The target was a transcriptional repressor from Anaerolinea thermolimosa.

Target sequence: MRLEQLTERLKKLGYRLTPQRLVVLQVLEDTPHHLNAAEVYQLVSQRLPGVNEATIYRTLDFLVGHGLALAAHIGSGRIVYESTAHEHHHLICRRCGQTTEIDHSELAPLFEHFEQTTGYHIDSSHVTFFGLCPHCLADRQGSSFIS

Starting minibinder: PPNERLIVTLTIRGRRVDIYQLAEQDDEDDDGRPFRRFDLRAVADGRTAYLDQNIYKATGAVVVNIYHQ

Predicted starting complex, target first:
């Protein structure tokens, strides 16, 4: 979702457009991969000097809670964030936490099949894949890789 | 294999992936949240991976675990 669309969504939902909300959304949209909260704070601080770290954490909680950003647990208690505008799904190594992404368009036929057969709506902001990355798979003495 | 059926063909990063359904059943996670579990097999370039696809009934959330032979 582009920043202009995110701004209109905030207004339509009755939320105030604060500088920190817009800049956090922009940082997430401008970054084509996931970020942890500390990385978000660092990038936002470059655009809003003087913003405190607690404000960034609360802003991320707000955005995720309202479906404006995505959060994923990547193992070991770590959380990463991404813009909903990217429409990517995380593939996470359950051993080391390395994350790659699959475009929604590549997975859409799978989700459409199951929506049709089960009647459920699949919430694309809550789809996560777990497997083993090539490195961790090789350490298990397996020869097969997901790529 | 009995009861296995091709349900969808995907193209992931330029590779054809055929998805077969092996089974389905209702289940719950450790916190008692209900989901529908689908046991799937993914075939790409002659290699097989097995998938547990869990679709949570209340939220529409999906968790997929991928296993290799």
């Amino acid at each position: 979702m582009r920043l202009e669309q995110l701004t209109e969504r905030l207004k339509k939902l009755g939320y105030r457009l604060t500088p920190q909300r817009l800049v956090v959304l922009q940082v997430l949209e401008d970054t084509p991969h996931h970020l942890n909260a500390a990385e978000v704070y660092q990038l936002v601080s470059q655009r809003l000097p003087g913003v405190n770290e607690a404000t960034i954490y609360r802003t991320l909680d707000f955005l995720v809670g309202h479906g404006l950003a995505l959060a994923a647990h990547i193992g070991s208690g770590r959380i990463v964030y991404e813009s909903t505008a990217h429409e990517h799904h995380h593939l996470i190594c359950r051993r080391c936490g390395q994350t790659t992404e699959i475009d929604h368009s590549e997975l859409a036929p799978l989700f459409e099949h199951f929506e049709q057969t089960t009647g459920y709506h699949i919430d694309s902001s809550h789809v996560t894949f777990f497997g083993l990355c090539p490195h961790c798979l090789a350490d298990r003495q397996g020869s097969s890789f997901i790529s | 294999p009995p009861n296995e059926r091709l349900i969808v063909t995907l193209t992931i990063r330029g590779r054809r992936v055929d998805i077969y359904q092996l089974a389905e059943q209702d289940d719950e996670d450790d916190d008692g949240r209900p989901f529908r579990r689908f046991d799937l097999r993914a075939v790409a370039d002659g290699r097989t991976a097995y998938l547990d696809q869990n679709i949570y009934k209340a939220t529409g959330a999906v968790v997929v675990n991928i296993y290799h032979q």

Nothing here was measured in a lab: all structures and effects on binding are computed predictions.

The first step was Q53I+Y67R. In the binder's fourth strand, Q53 lay against target F114, while Y67, in the fifth, rested on target R94. The pair was predicted to bind worse and was dropped. I53 still touched F114, but R67 put a positive charge beside R94, so repulsion may have contributed.

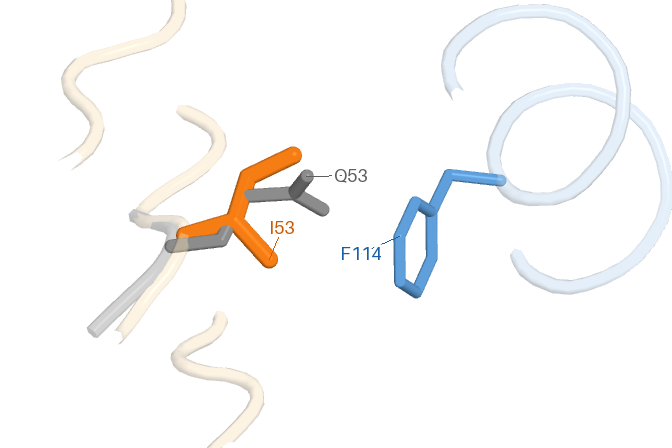
Q53I beside target F114, with the old side chain gray and overlaid on the new pose, the new one orange and target residues blue. Here and below, any dashes link polar atoms that lie close in one sampled model; a bond that most other predictions lack is treated as absent in the text.

R13H+K57R changed two binder loops. R13 hydrogen-bonded to the target's E101 backbone and, through its own backbone, to E106; K57 leaned on target Y120. The calculation favored this variant, making it the best design so far. H13 kept those bonds, and R57 added a hydrogen bond to Y120. Binder I12 also gained contact with target I102 and E106, and binder H68 a backbone hydrogen bond to target R140. Any of these could have helped.

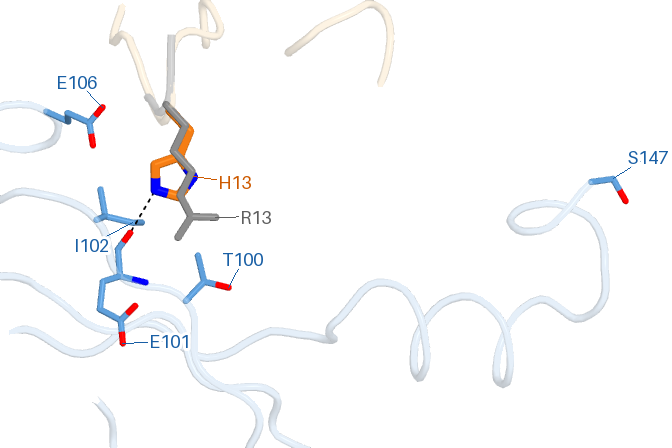
R13H near target E101, I102 and E106.

Next came I7V+V8Q+I66A. On the binder's first strand, I7 touched target H113 and F114, and V8 touched P109 and L110. On the fifth, I66 covered target F130 and made backbone hydrogen bonds to it and R94. The variant was predicted to bind far worse, with no reliable placement on the target. Shrinking two hydrophobic side chains may have removed too much packing.

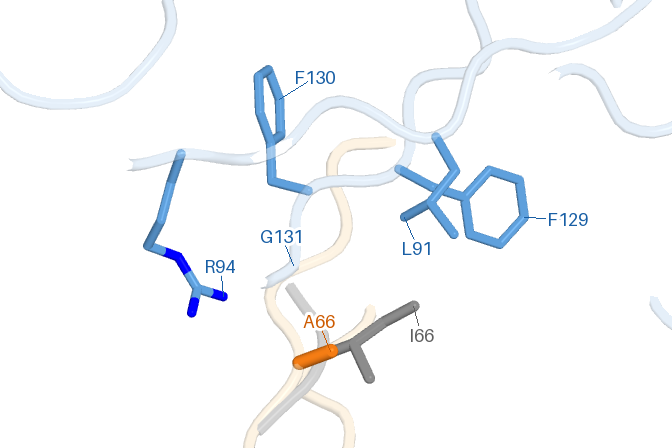
I66A, overlaid on the earlier pose, near target R94, F129 and F130.

V8Q+H68D altered the valine over target P109 and L110, along with the histidine that met target L137 and R140. It was strongly disfavored by the calculation. No trustworthy complex emerged, and the earlier contacts did not explain why.

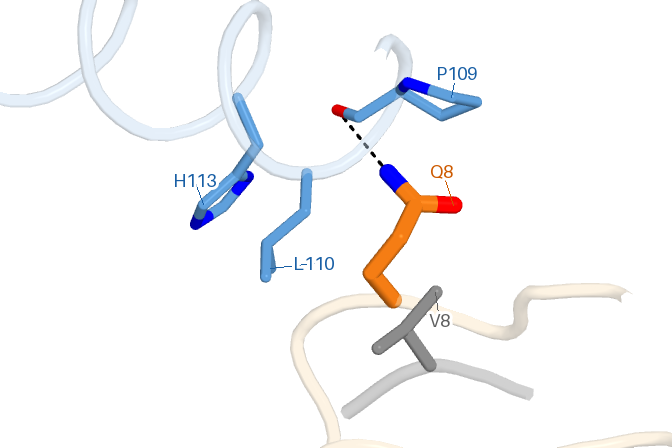
V8Q beside target P109, L110 and H113.

In Q53E+G60L, the glutamine on target F114 was replaced together with a fifth-strand glycine whose backbone paired with target D123. Binding was predicted to diminish sharply, and the binder's position became uncertain. A charge beside an aromatic ring could be costly, as could a bulky side chain in glycine's place.

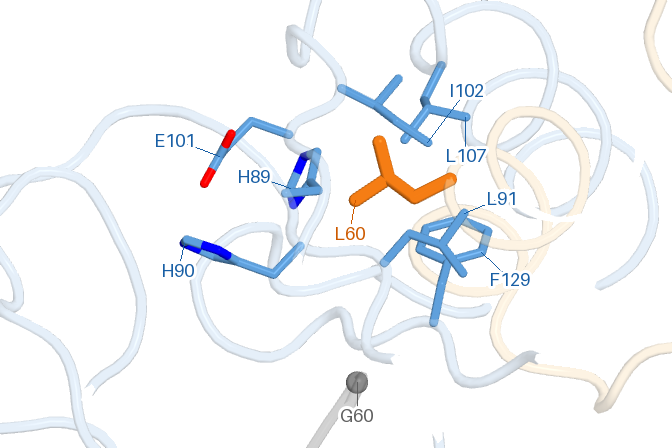
G60L, overlaid on the earlier pose, with target L91, I102, L107 and F129.

The following step, V8E+L40I, involved the contact with target P109 and L110 and a third-strand leucine on target F114. By the model, this binder was much less likely to bind, and it found no convincing pose. Glutamate may suit that nonpolar patch poorly, or isoleucine's earlier branching may have spoiled the fit.

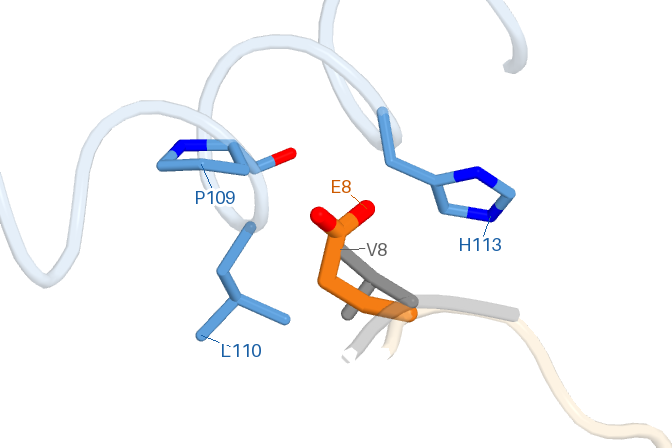
V8E near target P109, L110 and H113.

R47D+R57E+I66A reversed two charges and shortened the residue on target F130. Binder R47 had no lasting target contact, whereas R57 both packed against and hydrogen-bonded to target Y120. The combination was predicted to bind far worse. The binder sat differently, with none of the new residues steadily touching the target, perhaps because the holds on Y120 and F130 were weakened together.

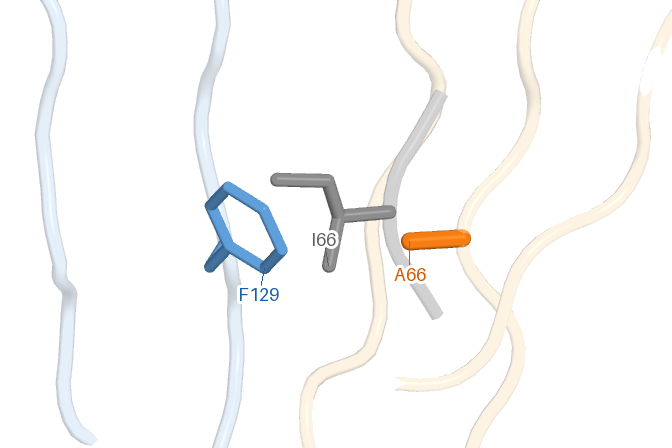
I66A and target F129, with the old binder overlaid on the new pose.

Then came F38Y+Q53L+H68R. Binder F38, in the third strand, rested on target F114 and T118, Q53 on F114, and H68 on L137 and R140. The calculation heavily disfavored the trio and could not place it with confidence. A buried tyrosine hydroxyl or an arginine near target R140 might have been responsible.

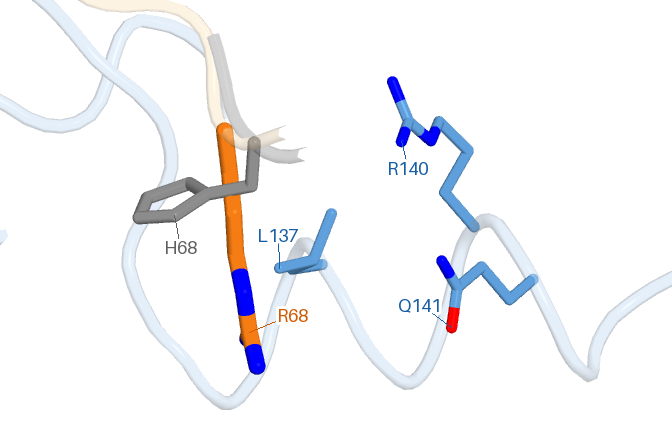
H68R with target L137, R140 and Q141.

I7V+H13E+I66A addressed the binder's contacts with target H113 and F114, E101 and E106, and R94 and F130, respectively. It was predicted to diminish binding greatly. V7 kept H113, adding a backbone hydrogen bond, but lost F114. E13 lost the bond to E101 and brought negative charge near these glutamates. A66 retained its backbone bonds but no longer packed on F130, suggesting that strand pairing needs side-chain support.

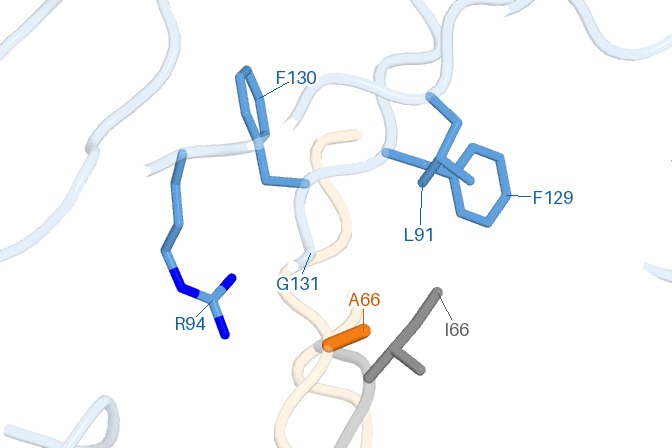
I66A among target L91, R94, F129 and F130.

In I12L+V64S, the first-strand isoleucine had touched target I102 and E106. The fifth-strand valine had packed on target F129 and paired its backbone with T128 and F130. The result was much less likely to bind, by the model, and lacked a dependable pose. Serine offers less nonpolar surface and favors strands less than valine, a plausible cause.

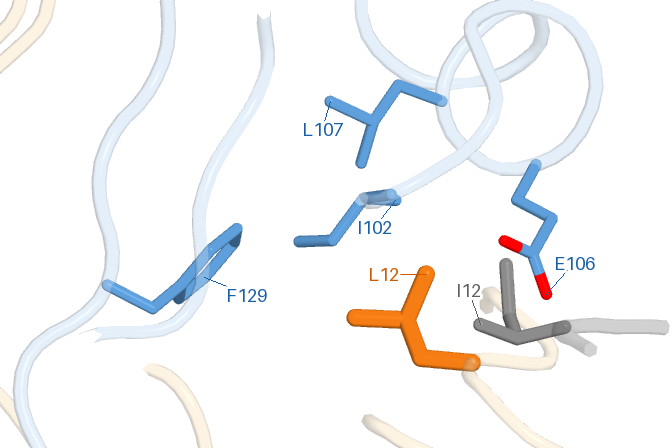
I12L near target I102, E106, L107 and F129.

I55L+V64Q changed that same valine and a fourth-strand isoleucine nestled against target F114, Y120 and I122. This pair was predicted to bind far worse, and no clear arrangement was found. Both substitutions removed branching next to the backbone, which may have helped hold the strands in shape.

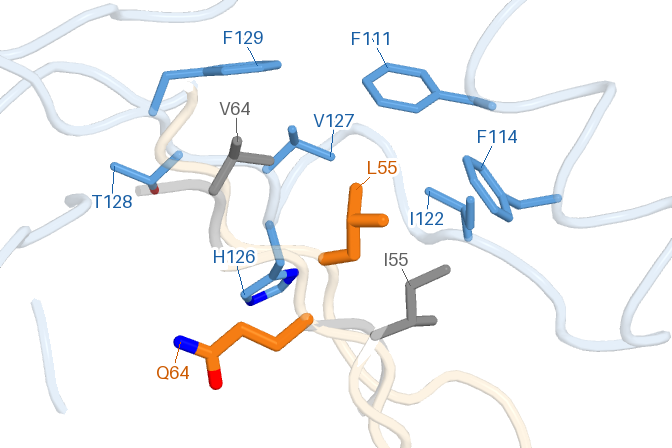
I55L+V64Q, overlaid on the earlier pose, with target F114, I122, T128 and F129.

L40V+I55M replaced two binder residues that shared target F114, with I55 also reaching Y120 and I122. The calculation strongly disfavored it. In an altered pose, V40 only grazed F114 and M55 lay against target F111 and S125 instead. The packing around F114 seemed sensitive to shape as well as hydrophobicity.

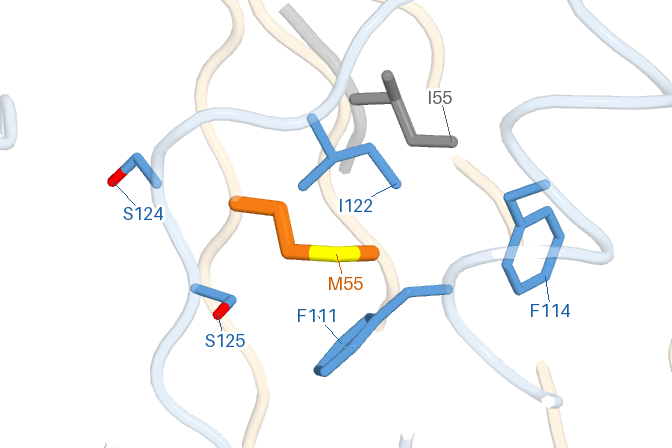
I55M near target F111, F114, I122 and S125, with the old binder overlaid on the new pose.

T11I+I55E paired a first-strand residue that just brushed target E106 with the isoleucine on target F114, Y120 and I122. The variant was predicted to bind worse. The binder shifted, I11 remained marginal, and E55 made no consistent contact, probably because a charge fits that hydrophobic cluster badly.

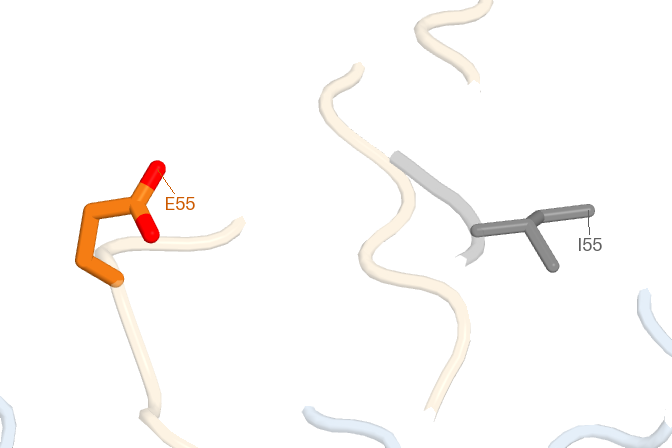
I55E, with the old binder overlaid on the new pose and no target residue close enough to show.

Q53F+H68D returned to the glutamine on target F114 and the histidine by target L137 and R140. It was predicted to boost binding and became the best design so far. F53 reached target L110, F111, F114 and I122, while D68 kept L137 but lost the R140 bond. The ring likely filled a hydrophobic space better than the residues previously tried there, although its effect was not isolated.

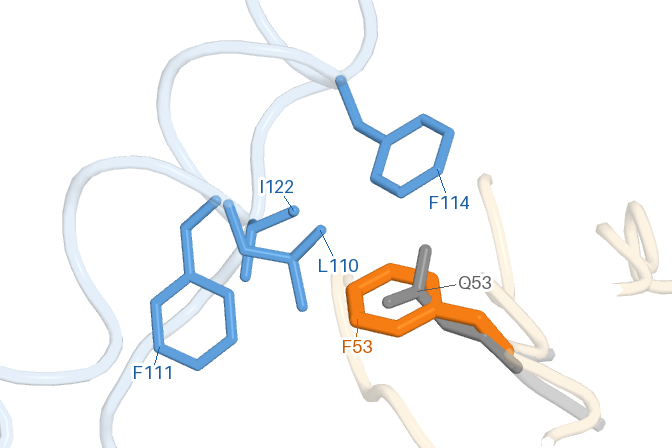
Q53F among target L110, F111, F114 and I122.

The next step was V8Q+F35V+Y56W. Binder V8 sat on target P109 and L110; F35 and Y56, in the third and fourth strands, had no steady target partners. By the model, the variant was more likely to bind, and it was carried forward. Q8 preserved the packing and hydrogen-bonded to the P109 backbone. V35 and W56 stayed out of contact, but binder A42, A44 and A49 now met target F145, while binder F53 lost target I122. V8Q had appeared in two strongly disfavored variants, once with only H68D, so its effect apparently depended on the surrounding sequence.

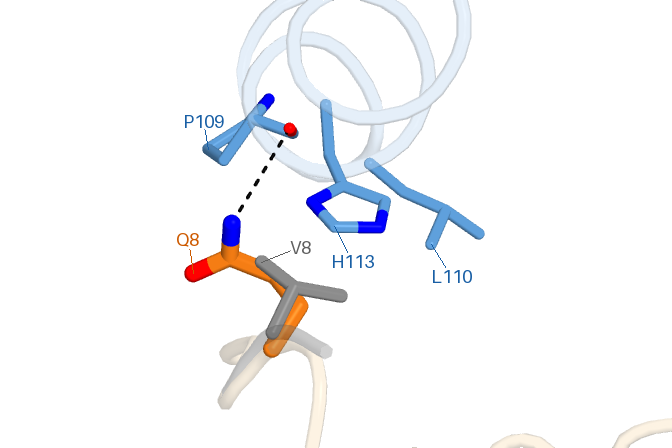
V8Q with target P109, L110 and H113.

A44V+Y50F enlarged the third-strand alanine on target F145 and changed a fourth-strand tyrosine that had no regular target contact. It was predicted to bind about equally well and was not kept. Neither new residue steadily touched the target, hinting that A44's contact mattered little.

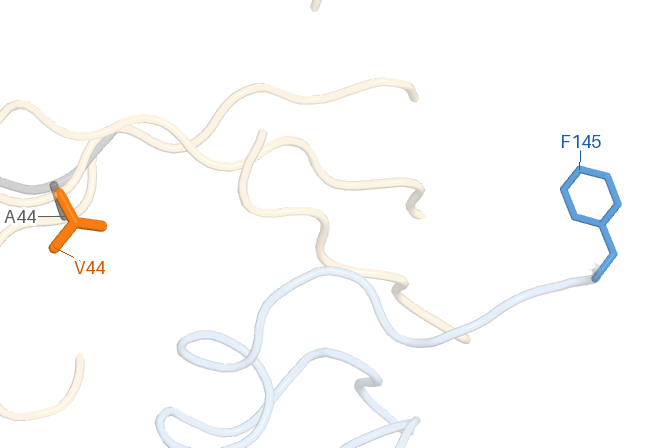
A44V near target F145.

With I12K+V17W, the affected contacts were target I102 for the isoleucine and target F145 for the second-strand valine. The calculation disfavored the pair. K12 formed a salt bridge with target E106 in place of the I102 packing, and W17 stayed on F145. However, binder H13 lost its bond to target E101, and binder A44 and A49 lost F145. The salt bridge apparently did not repay these losses.

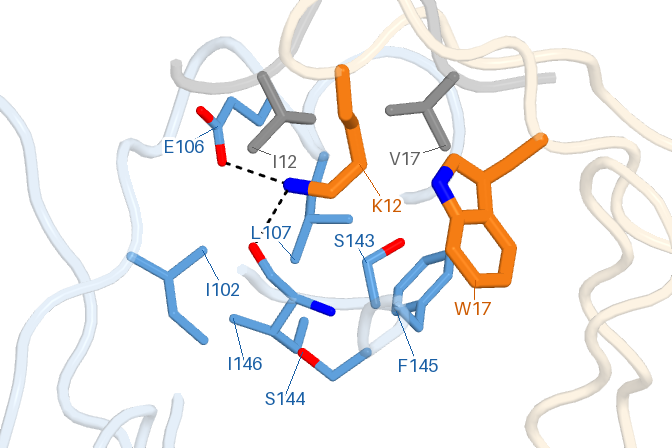
I12K+V17W with target I102, E106 and F145.

T48S+A58D changed a fourth-strand threonine that skimmed target F145 and a loop alanine with no stable target contact. Predicted binding was essentially unchanged, so the pair was not adopted. S48 still only skimmed F145 and D58 found no partner, as might be expected at peripheral positions.

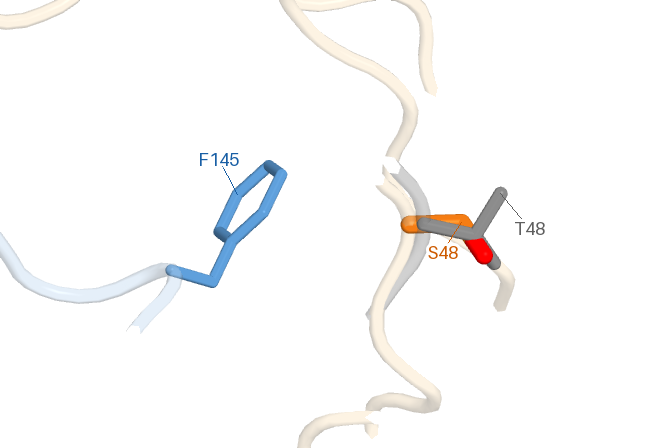
T48S beside target F145.

The best design overall carried V8Q+R13H+F35V+Q53F+Y56W+K57R+H68D. It was predicted to bind far better than the starting binder, with a confidently modelled interface.

Final sequence: PPNERLIQTLTIHGRRVDIYQLAEQDDEDDDGRPVRRFDLRAVADGRTAYLDFNIWRATGAVVVNIYDQ

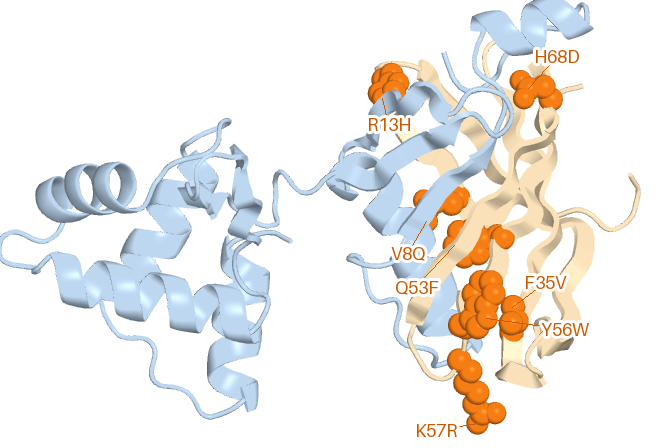
The whole final complex, with the target pale blue, the binder pale orange and side chains that differ from the start as orange spheres.

For this target, the predictions favor a paired strand supported by hydrophobic packing. Binder G60, V62, V64 and I66 supplied backbone hydrogen bonds to target D123, H126, T128 and F130, with branched nonpolar side chains preferred at 62, 64 and 66. Around target F114, the favored arrangement was binder I7, F38, L40 and I55, plus an aromatic ring at 53 that also reached target L110 and F111.

At the edges, the predictions favor binder I12 on target I102, H13 bonding to target E101 and E106, and R57 against target Y120. Position 8, over target P109 and L110, accepted valine or, in a suitable background, glutamine. Small binder residues at 42 and 49 accommodated target F145.

The predictions argue against charges in the F114 cluster, a positive charge beside target R94, bulk at binder 60, polar residues at 64, alanine at 66, and replacing I55. Because substitutions always came in groups, these preferences remain inferences rather than isolated effects.